# Fitting a minibinder to a DUF4279 protein

A tryptophan, the largest of the amino acids, lies among the strands that form the binding site on this DUF4279 domain-containing protein from Paraburkholderia. Around it, other aromatic rings mix with polar and charged side chains. Our 92-residue minibinder and its mutants have never been made or tested, so all structures and binding outcomes here are predictions.

The target: MNNPATSACDETFVTLCVYPKSAEIFDSVDEFSLVPPTLTSDRNGVFAWFWSTQSSVASRDVGEHLKFIVNLVSQAQLQMATLEDIGCKCWLSCFWVSSTGNGGPGLEPDVIASLSTLNLPLYFDIYFAEQE

The starting binder: MLDSPYREPIAFEDSDGKRHTASASRDGGILRGAVVTKDYVILVEADGDEITVYTVPADDIPEDLLEELDFLARHGGHELAYQIALSWVEER

The predicted pose of the binder on its target:
């Protein structure tokens, strides 16, 4: 039997969200990361970088997506502390959806410990879609 | 506009009577969110119990912009999705 948390999940992924404080910082993304963002936005005077696990991790276990992001920050040499020091807002967003009407993401202790090394808030965006 | 991680749901019906829930960000006393579907981009705003819904057909929106809005609405850029869509509507 599968883990109940993953058997209830239809899709999940994690996105590292960074909101650069200025156009100057936004234009300098390669000074802060060796891996380009999945998507960037510079509309309406708001600047954002996103690194998403959606296309890279094929798992319904949030833990696999979180481990991928922790590794990505390390491999990309993402300058998270520097970005926070210069006023950029940074957080993790977890998309999690179920059509079976019950359940939620579960985190094992080793995932929690690994995640804590980022010193970032994690927010969940959880949906229970109606079957009909 | 605020780029806040905090989210609250807005439950609403579109013009076809279909039910949606938008993940919204609060700025002051007002919640704002966007829903991106294959047929529509729906801007929703809640001021207490007053919900305002503005619907744009997806076919009216340039494909590259629609893809960006869909990404933002699902990847933690909910308020940004709302503001970008609103600006596009207002500028056309």
């Amino acid at each position: 039997m599968n883990n109940p948390a993953t058997s209830a999940c239809d899709e999940t992924f994690v996105t590292l969200c960074v909101y650069p404080k200025s156009a100057e910082i936004f234009d300098s993304v390669d000074e802060f990361s060796l891996v380009p963002p999945t998507l960037t936005s510079d509309r309406n005077g708001v600047f954002a970088w996103f690194w998403s696990t959606q296309s890279s991790v094929a798992s319904r276990d949030v833990g696999e997506h979180l481990k991928f992001i922790v590794n990505l920050v390390s491999q990309a040499q993402l300058q998270m502390a520097t970005l926070e020091d210069i006023g950029c807002k940074c957080w993790l967003s977890c998309f999690w959806v179920s059509s079976t009407g019950n359940g939620g993401p579960g985190l094992e202790p080793d995932v929690i410990a690994s995640l804590s090394t980022l010193n970032l808030p994690l927010y969940f965006d959880i949906y229970f879609a109606e079957q009909e | 506009m605020l780029d806040s991680p905090y989210r609250e749901p807005i439950a609403f019906e579109d013009s076809d009577g279909k039910r949606h829930t938008a993940s919204a960000s609060r700025d002051g006393g007002i919640l704002r969110g966007a829903v991106v579907t294959k047929d529509y981009v729906i801007l929703v705003e809640a001021d207490g119990d007053e919900i305002t819904v503005y619907t744009v057909p997806a076919d009216d929106i340039p494909e590259d912009l629609l893809e960006e809005l869909d990404f933002l609405a699902r990847h933690g850029g909910h308020e940004l999705a709302y503001q970008i869509a609103l600006s596009w509507v207002e500028e056309r």

In the starting model, binder F71 rests against target T38, L39, F50 and S52, while binder E68 forms a salt bridge with target R43. Each mutant is built on and compared with the reference, meaning the best design so far.

## G76W+G77Y

Does G76W+G77Y improve binding? No, it is predicted to be a large regression. Both binder loop glycines graze the target near Y19 and F50, and the mutant cannot be placed reliably. There is probably too little room for the added rings, or the loop may need glycine's flexibility.

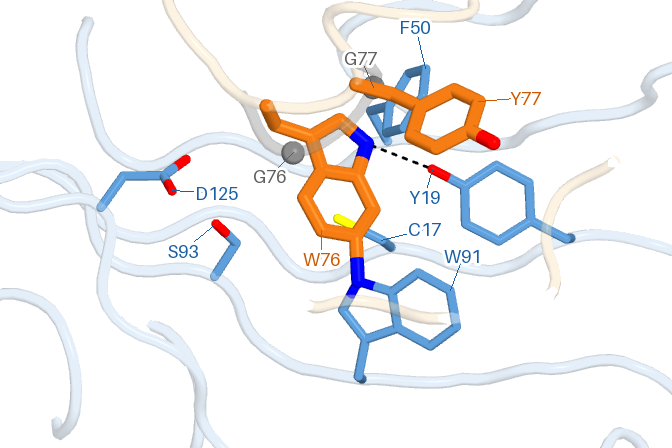
G76W+G77Y near target Y19, F50 and W91, with old side chains gray, new ones orange and target residues blue. These views use one predicted model apiece and draw its polar contacts as dashes; the text counts only contacts that most of the models share.

## I84L

If the binder carried I84L, would binding get stronger? No, predicted binding stays about the same, and the reference stands. Either isomer leans on target R43 from the binder's second helix. Elsewhere, binder L2 meets target Y19, while binder D3 loses its salt bridge to target K89.

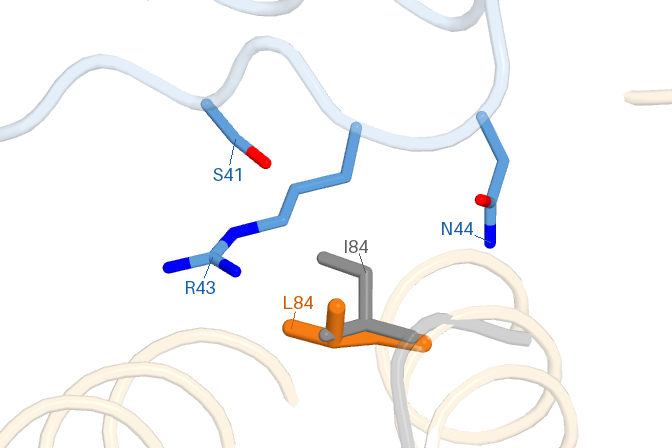
I84L beside target S41, R43 and N44.

## H75F+Q83R

Does H75F+Q83R bind more tightly or more loosely than the reference? Far more loosely, the prediction says. Binder H75 hydrogen-bonds to target T15, S52 and Q54, and the backbone of binder Q83 to target N44. The mutant finds no convincing fit. Phenylalanine cannot replace histidine's hydrogen bonds, though Q83R may share the blame.

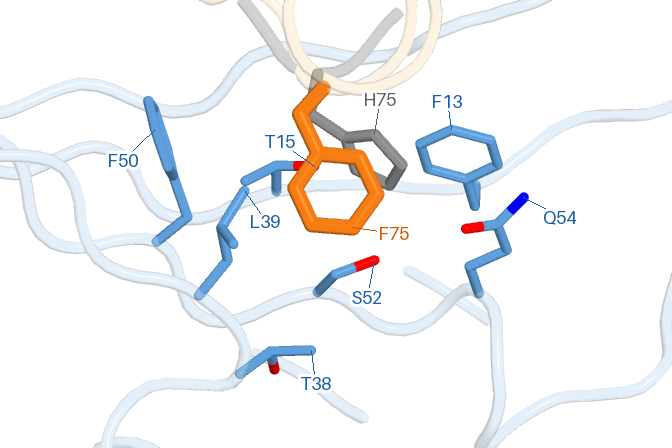
H75F among target F13, T15, S52 and Q54.

## S23M

Good or bad for binding: S23M? Good, in the model, and it becomes the reference. On the binder's second strand, serine's hydrogen bond to target D125 gives way to methionine packing against D125 and Y127, so the longer reach seems useful. Binder R7 also engages target S93, Y123 and D125, although binder D3 loses its salt bridge.

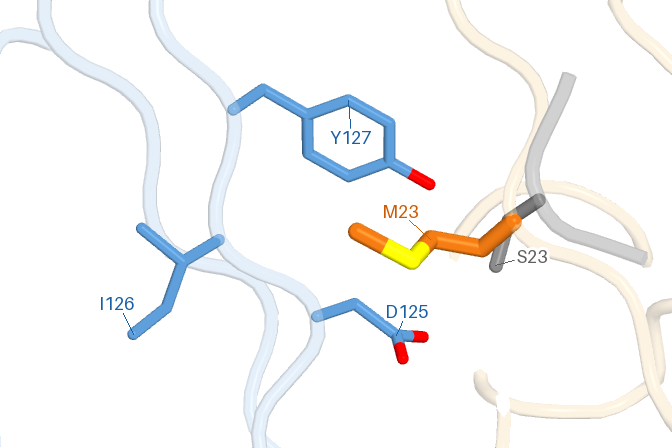
S23M beside target D125, I126 and Y127.

## D3R+Q83V

Is D3R+Q83V harmful or helpful to the complex? It is predicted to help, and both mutations carry forward. Binder D3 has no lasting contact, whereas R3 lies against target Y19 and K89 and hydrogen-bonds to the backbone of P20 and G45. Binder V83 packs against target N44 in place of a backbone hydrogen bond. Either change could supply the gain.

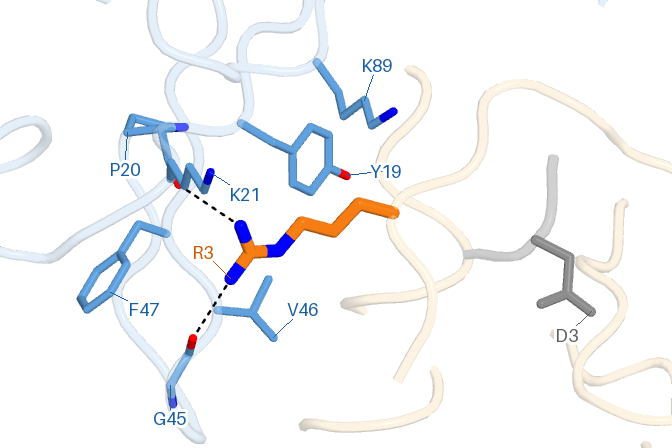
D3R near target Y19, P20, G45 and K89, with the old binder laid onto the new pose.

## D47E

Is D47E an upgrade over the reference? No, it is a predicted sideways move and is set aside. Neither acid, on the binder's fourth strand, keeps contact with the target.

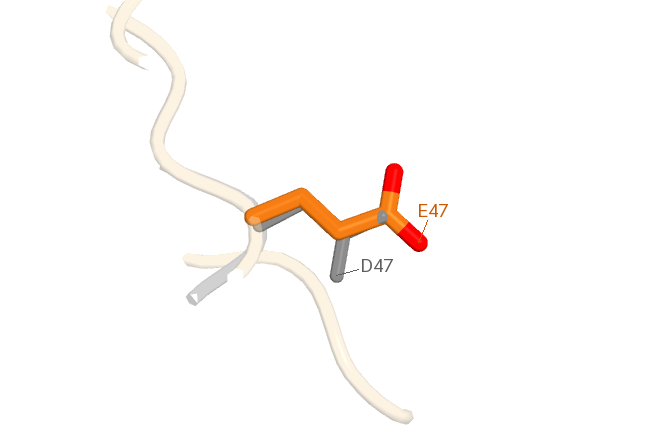
D47E, with no target residue close enough to draw.

## G76R+L80R

Does G76R+L80R represent an improvement? No, computed binding falls sharply. Binder G76 lies close to the target's strands and L80 nestles against target Y19 and V46, but the mutant has no dependable bound arrangement. Long, charged side chains probably suit this snug, largely nonpolar patch poorly.

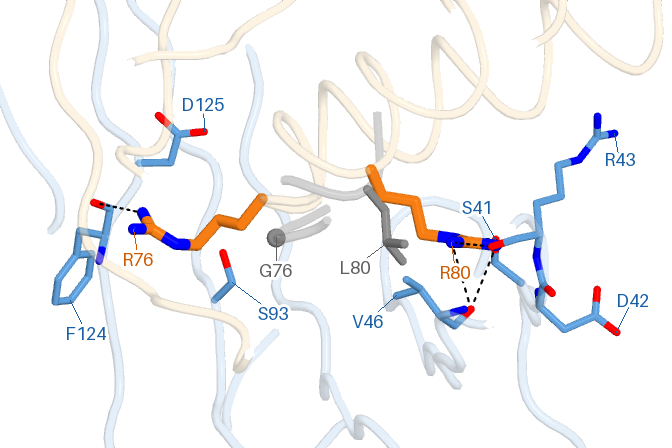
G76R+L80R with target R43, V46, S93 and D125.

## R7Q+R74S+I84L

Would R7Q+R74S+I84L strengthen binding? No, it is expected to weaken greatly. Binder Q7 still touches target Y123 but lacks arginine's salt bridge to D125 and hydrogen bond to S93. Binder S74 and L84 keep their target partners, F95 and R43, while binder R3, P5 and M23 shed packing. That suggests R7Q without isolating it.

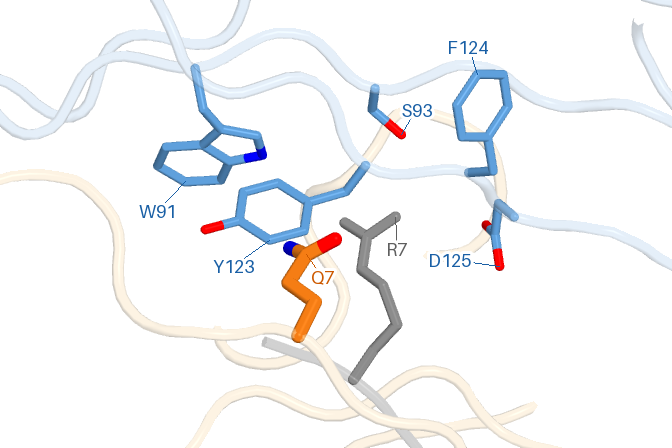
R7Q near target S93, Y123 and D125.

## R3Y+R7K+F71R

Is binding tighter or looser with R3Y+R7K+F71R? Much looser, as modelled. Binder Y3 only brushes target K89, and binder K7, though still positive, loses the bonds to target S93 and D125. Of the target patch under binder F71, R71 retains only L39. With every mutated position losing contacts, the damage may be shared.

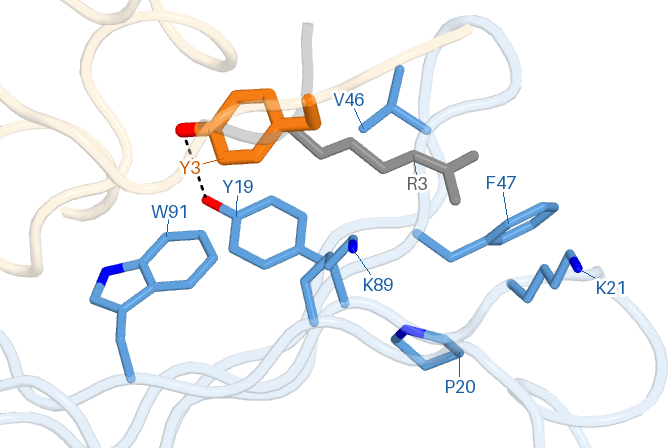
R3Y near target Y19, P20 and K89.

## E45L

Is E45L good or bad for binding? Bad, according to the prediction. Neither side chain on the binder's fourth strand holds on to the target, so contacts do not explain the drop.

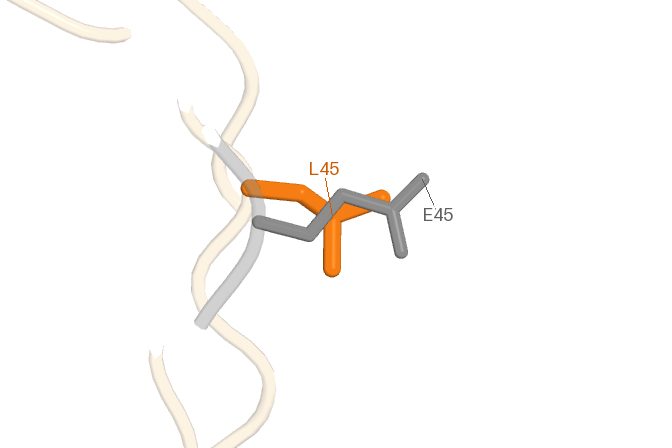
E45L, with no target residue near enough to show.

## M23Q+I84M

Does M23Q+I84M harm or help the complex? It is predicted to harm it. Binder Q23 still meets target D125 and Y127, binder M84 still meets target R43, and binder R74 even gains target F13. The contacts offer no clear cause, though polar glutamine may pack less favorably than methionine.

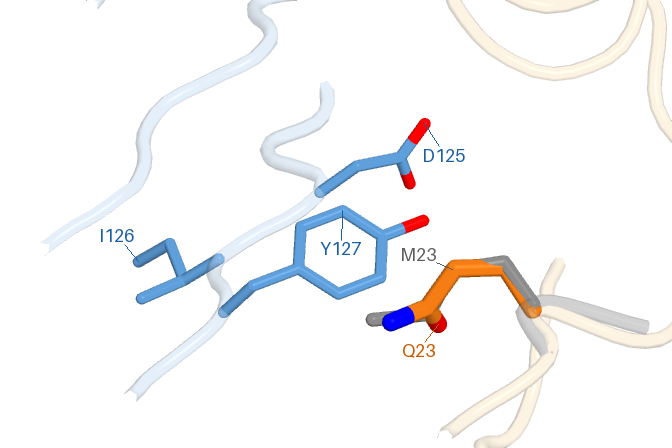
M23Q beside target D125 and Y127.

## Y6I+R7L

Is Y6I+R7L an upgrade? No, it is a steep downgrade in predicted binding. Both new binder loop residues touch target W91 and Y123, but arginine's bonds to target S93 and D125 vanish, and binder R3, P5 and M23 lose packing. Extra hydrophobic contact apparently fails to compensate.

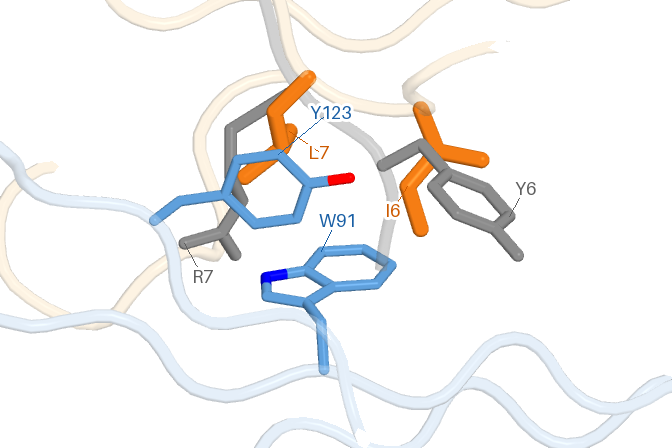
Y6I+R7L near target W91 and Y123, with the old binder laid onto the new pose.

## R3M+D47E+I61V

Does R3M+D47E+I61V improve binding? Yes, it is a predicted improvement, and all three mutations join the reference. Binder M3 gives up arginine's hydrogen bonds and settles against target Y19 and V46, a natural setting for a nonpolar chain. Binder positions 47 and 61 make no steady contact, and D47E alone is neutral. R3M is therefore a plausible cause, though I61V may contribute.

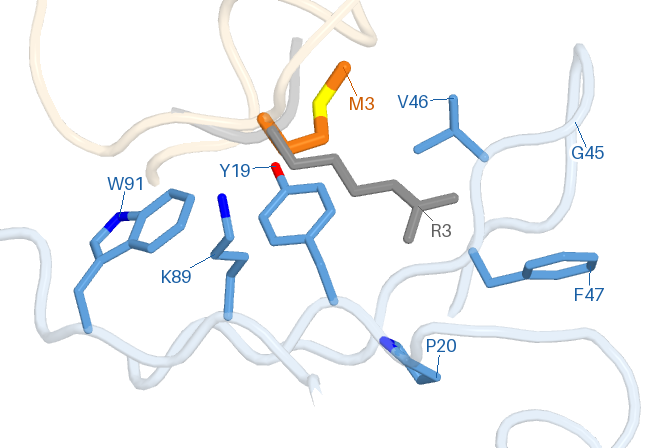
R3M near target Y19, V46 and K89.

## M23Y+L65E

If the binder carried M23Y+L65E, would it bind more strongly? Yes, in the model it would, and this becomes the reference. Binder Y23 covers target D125, I126 and Y127 and hydrogen-bonds to the I126 backbone. Binder E65 forms a salt bridge with target R43, which leucine only skims. Both may help, despite the loss of binder S87's hydrogen bond to target N44.

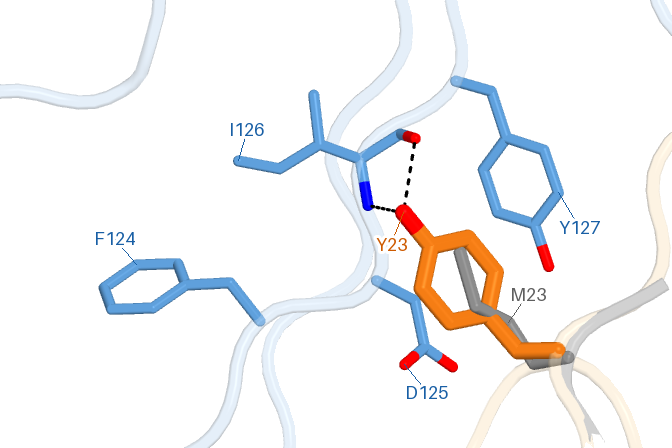
M23Y along target D125, I126 and Y127.

## E65D+F71M+G77R

Does E65D+F71M+G77R hold the target more tightly or more loosely? Far more loosely, by prediction, and no trustworthy pose emerges. The mutant shortens the acid reaching target R43, removes the ring against target F50 and puts bulk in the binder's glycine pair. Any of these could be responsible.

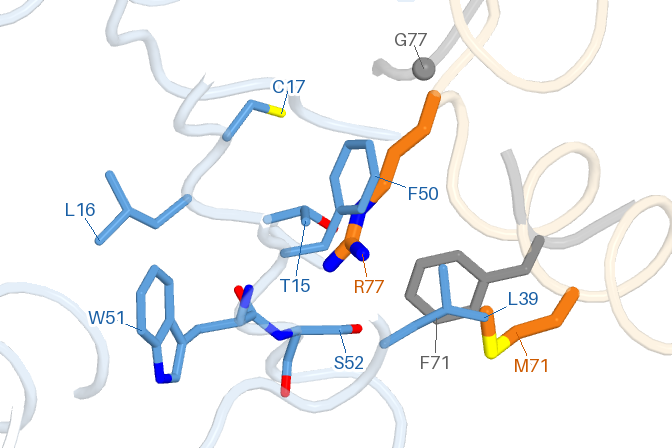
F71M+G77R near target L39, F50 and S52, with the mutant laid onto the earlier design's pose.

## E65K+H75L

Good or bad for binding: E65K+H75L? Very bad, as computed. Binder K65 puts a positive charge beside target R43, likely turning attraction into repulsion. Binder L75 touches target T15 and F50 and bonds to T15 through its backbone, but loses histidine's hydrogen bonds to S52 and Q54. Binder M3 also slips off its patch.

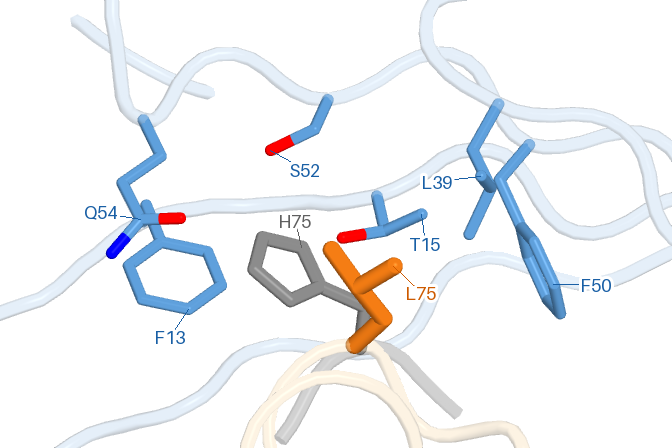
H75L among target T15, F50, S52 and Q54.

## F71Q+L72W

Is F71Q+L72W harmful or helpful? It is predicted to be very harmful. Binder W72 extends beyond target F50 to L39, T40, S41 and A48, but binder Q71 keeps only target L39, and binder E68 and G76 lose hydrogen bonds. A bigger neighbor seems no substitute for F71 and may itself disturb the fit.

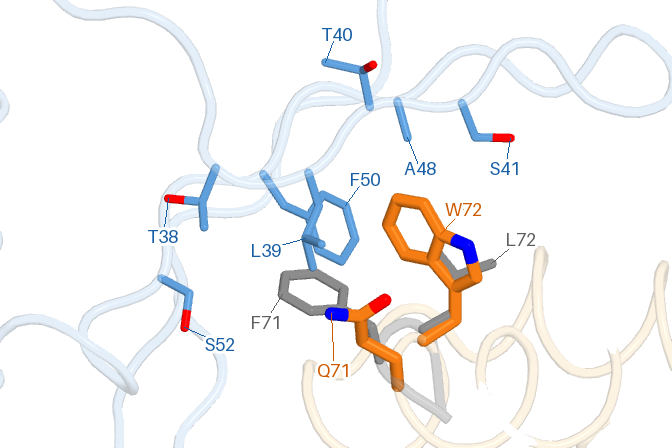
F71Q+L72W against target L39, S41, A48 and F50.

## Y6I+E68P+A73R

Is Y6I+E68P+A73R an upgrade over the reference? No, it is a large predicted downgrade, with no reliable placement. In the reference, binder Y6 touches target Y123, and binder E68 bonds to target S41 and R43. Proline removes that acid and may distort the first helix, while arginine may crowd target D125 and Y127, which binder A73 just reaches.

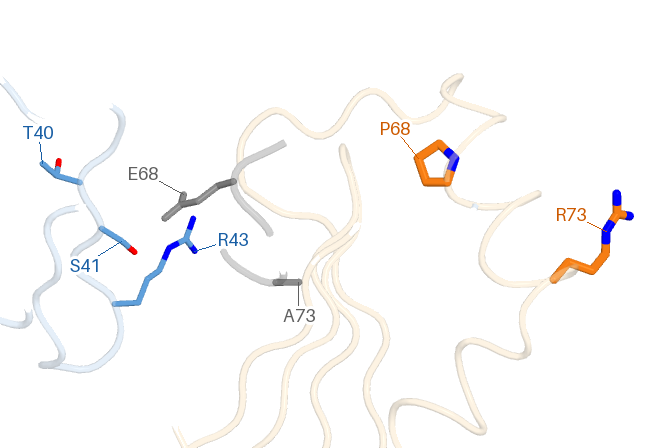
E68P+A73R with target T40, S41 and R43, the mutant laid onto the earlier design's pose.

## What this target wants

The best design is the M23Y+L65E mutant, which differs from the start by D3M+S23Y+D47E+I61V+L65E+Q83V. It is predicted to bind far better than the starting binder, with a confidently modelled interface.

Its sequence: MLMSPYREPIAFEDSDGKRHTAYASRDGGILRGAVVTKDYVILVEAEGDEITVYTVPADDVPEDELEELDFLARHGGHELAYVIALSWVEER

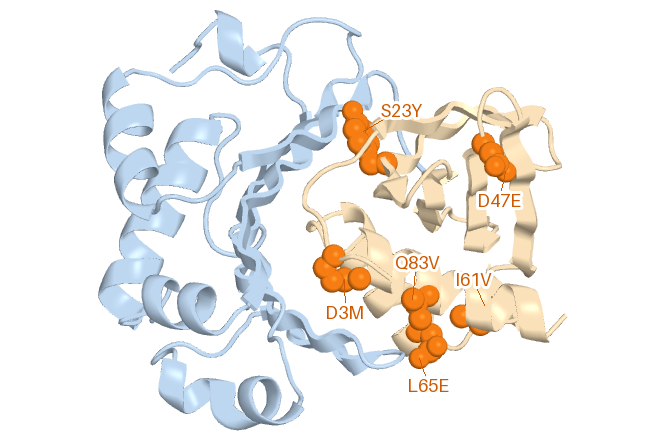
The final complex, with the target pale blue, the binder pale orange and side chains that differ from the start as orange spheres.

The predictions favor keeping the binder's central contacts: aromatic F71 and aliphatic L72 on target F50, hydrogen-bonding H75 at target T15, S52 and Q54, glycines at 76 and 77, and nonpolar L80. Target R43 is well served by acids at binder positions 65 and 68 and an aliphatic chain at 84.

Around that center, they favor tyrosine at binder position 23 along target D125 to Y127, and methionine at 3 against target Y19 and V46.

They disfavor bulk in the glycine pair, a positive charge at binder position 65, proline at 68, and replacing binder F71 or H75. Every mutant that replaces binder R7 also fares badly, although it has no steady contact in the final model. Most of these lessons come from combined mutations, so individual blame is uncertain. E45L, tried alone, shows that even a position with no target contact can lower predicted binding.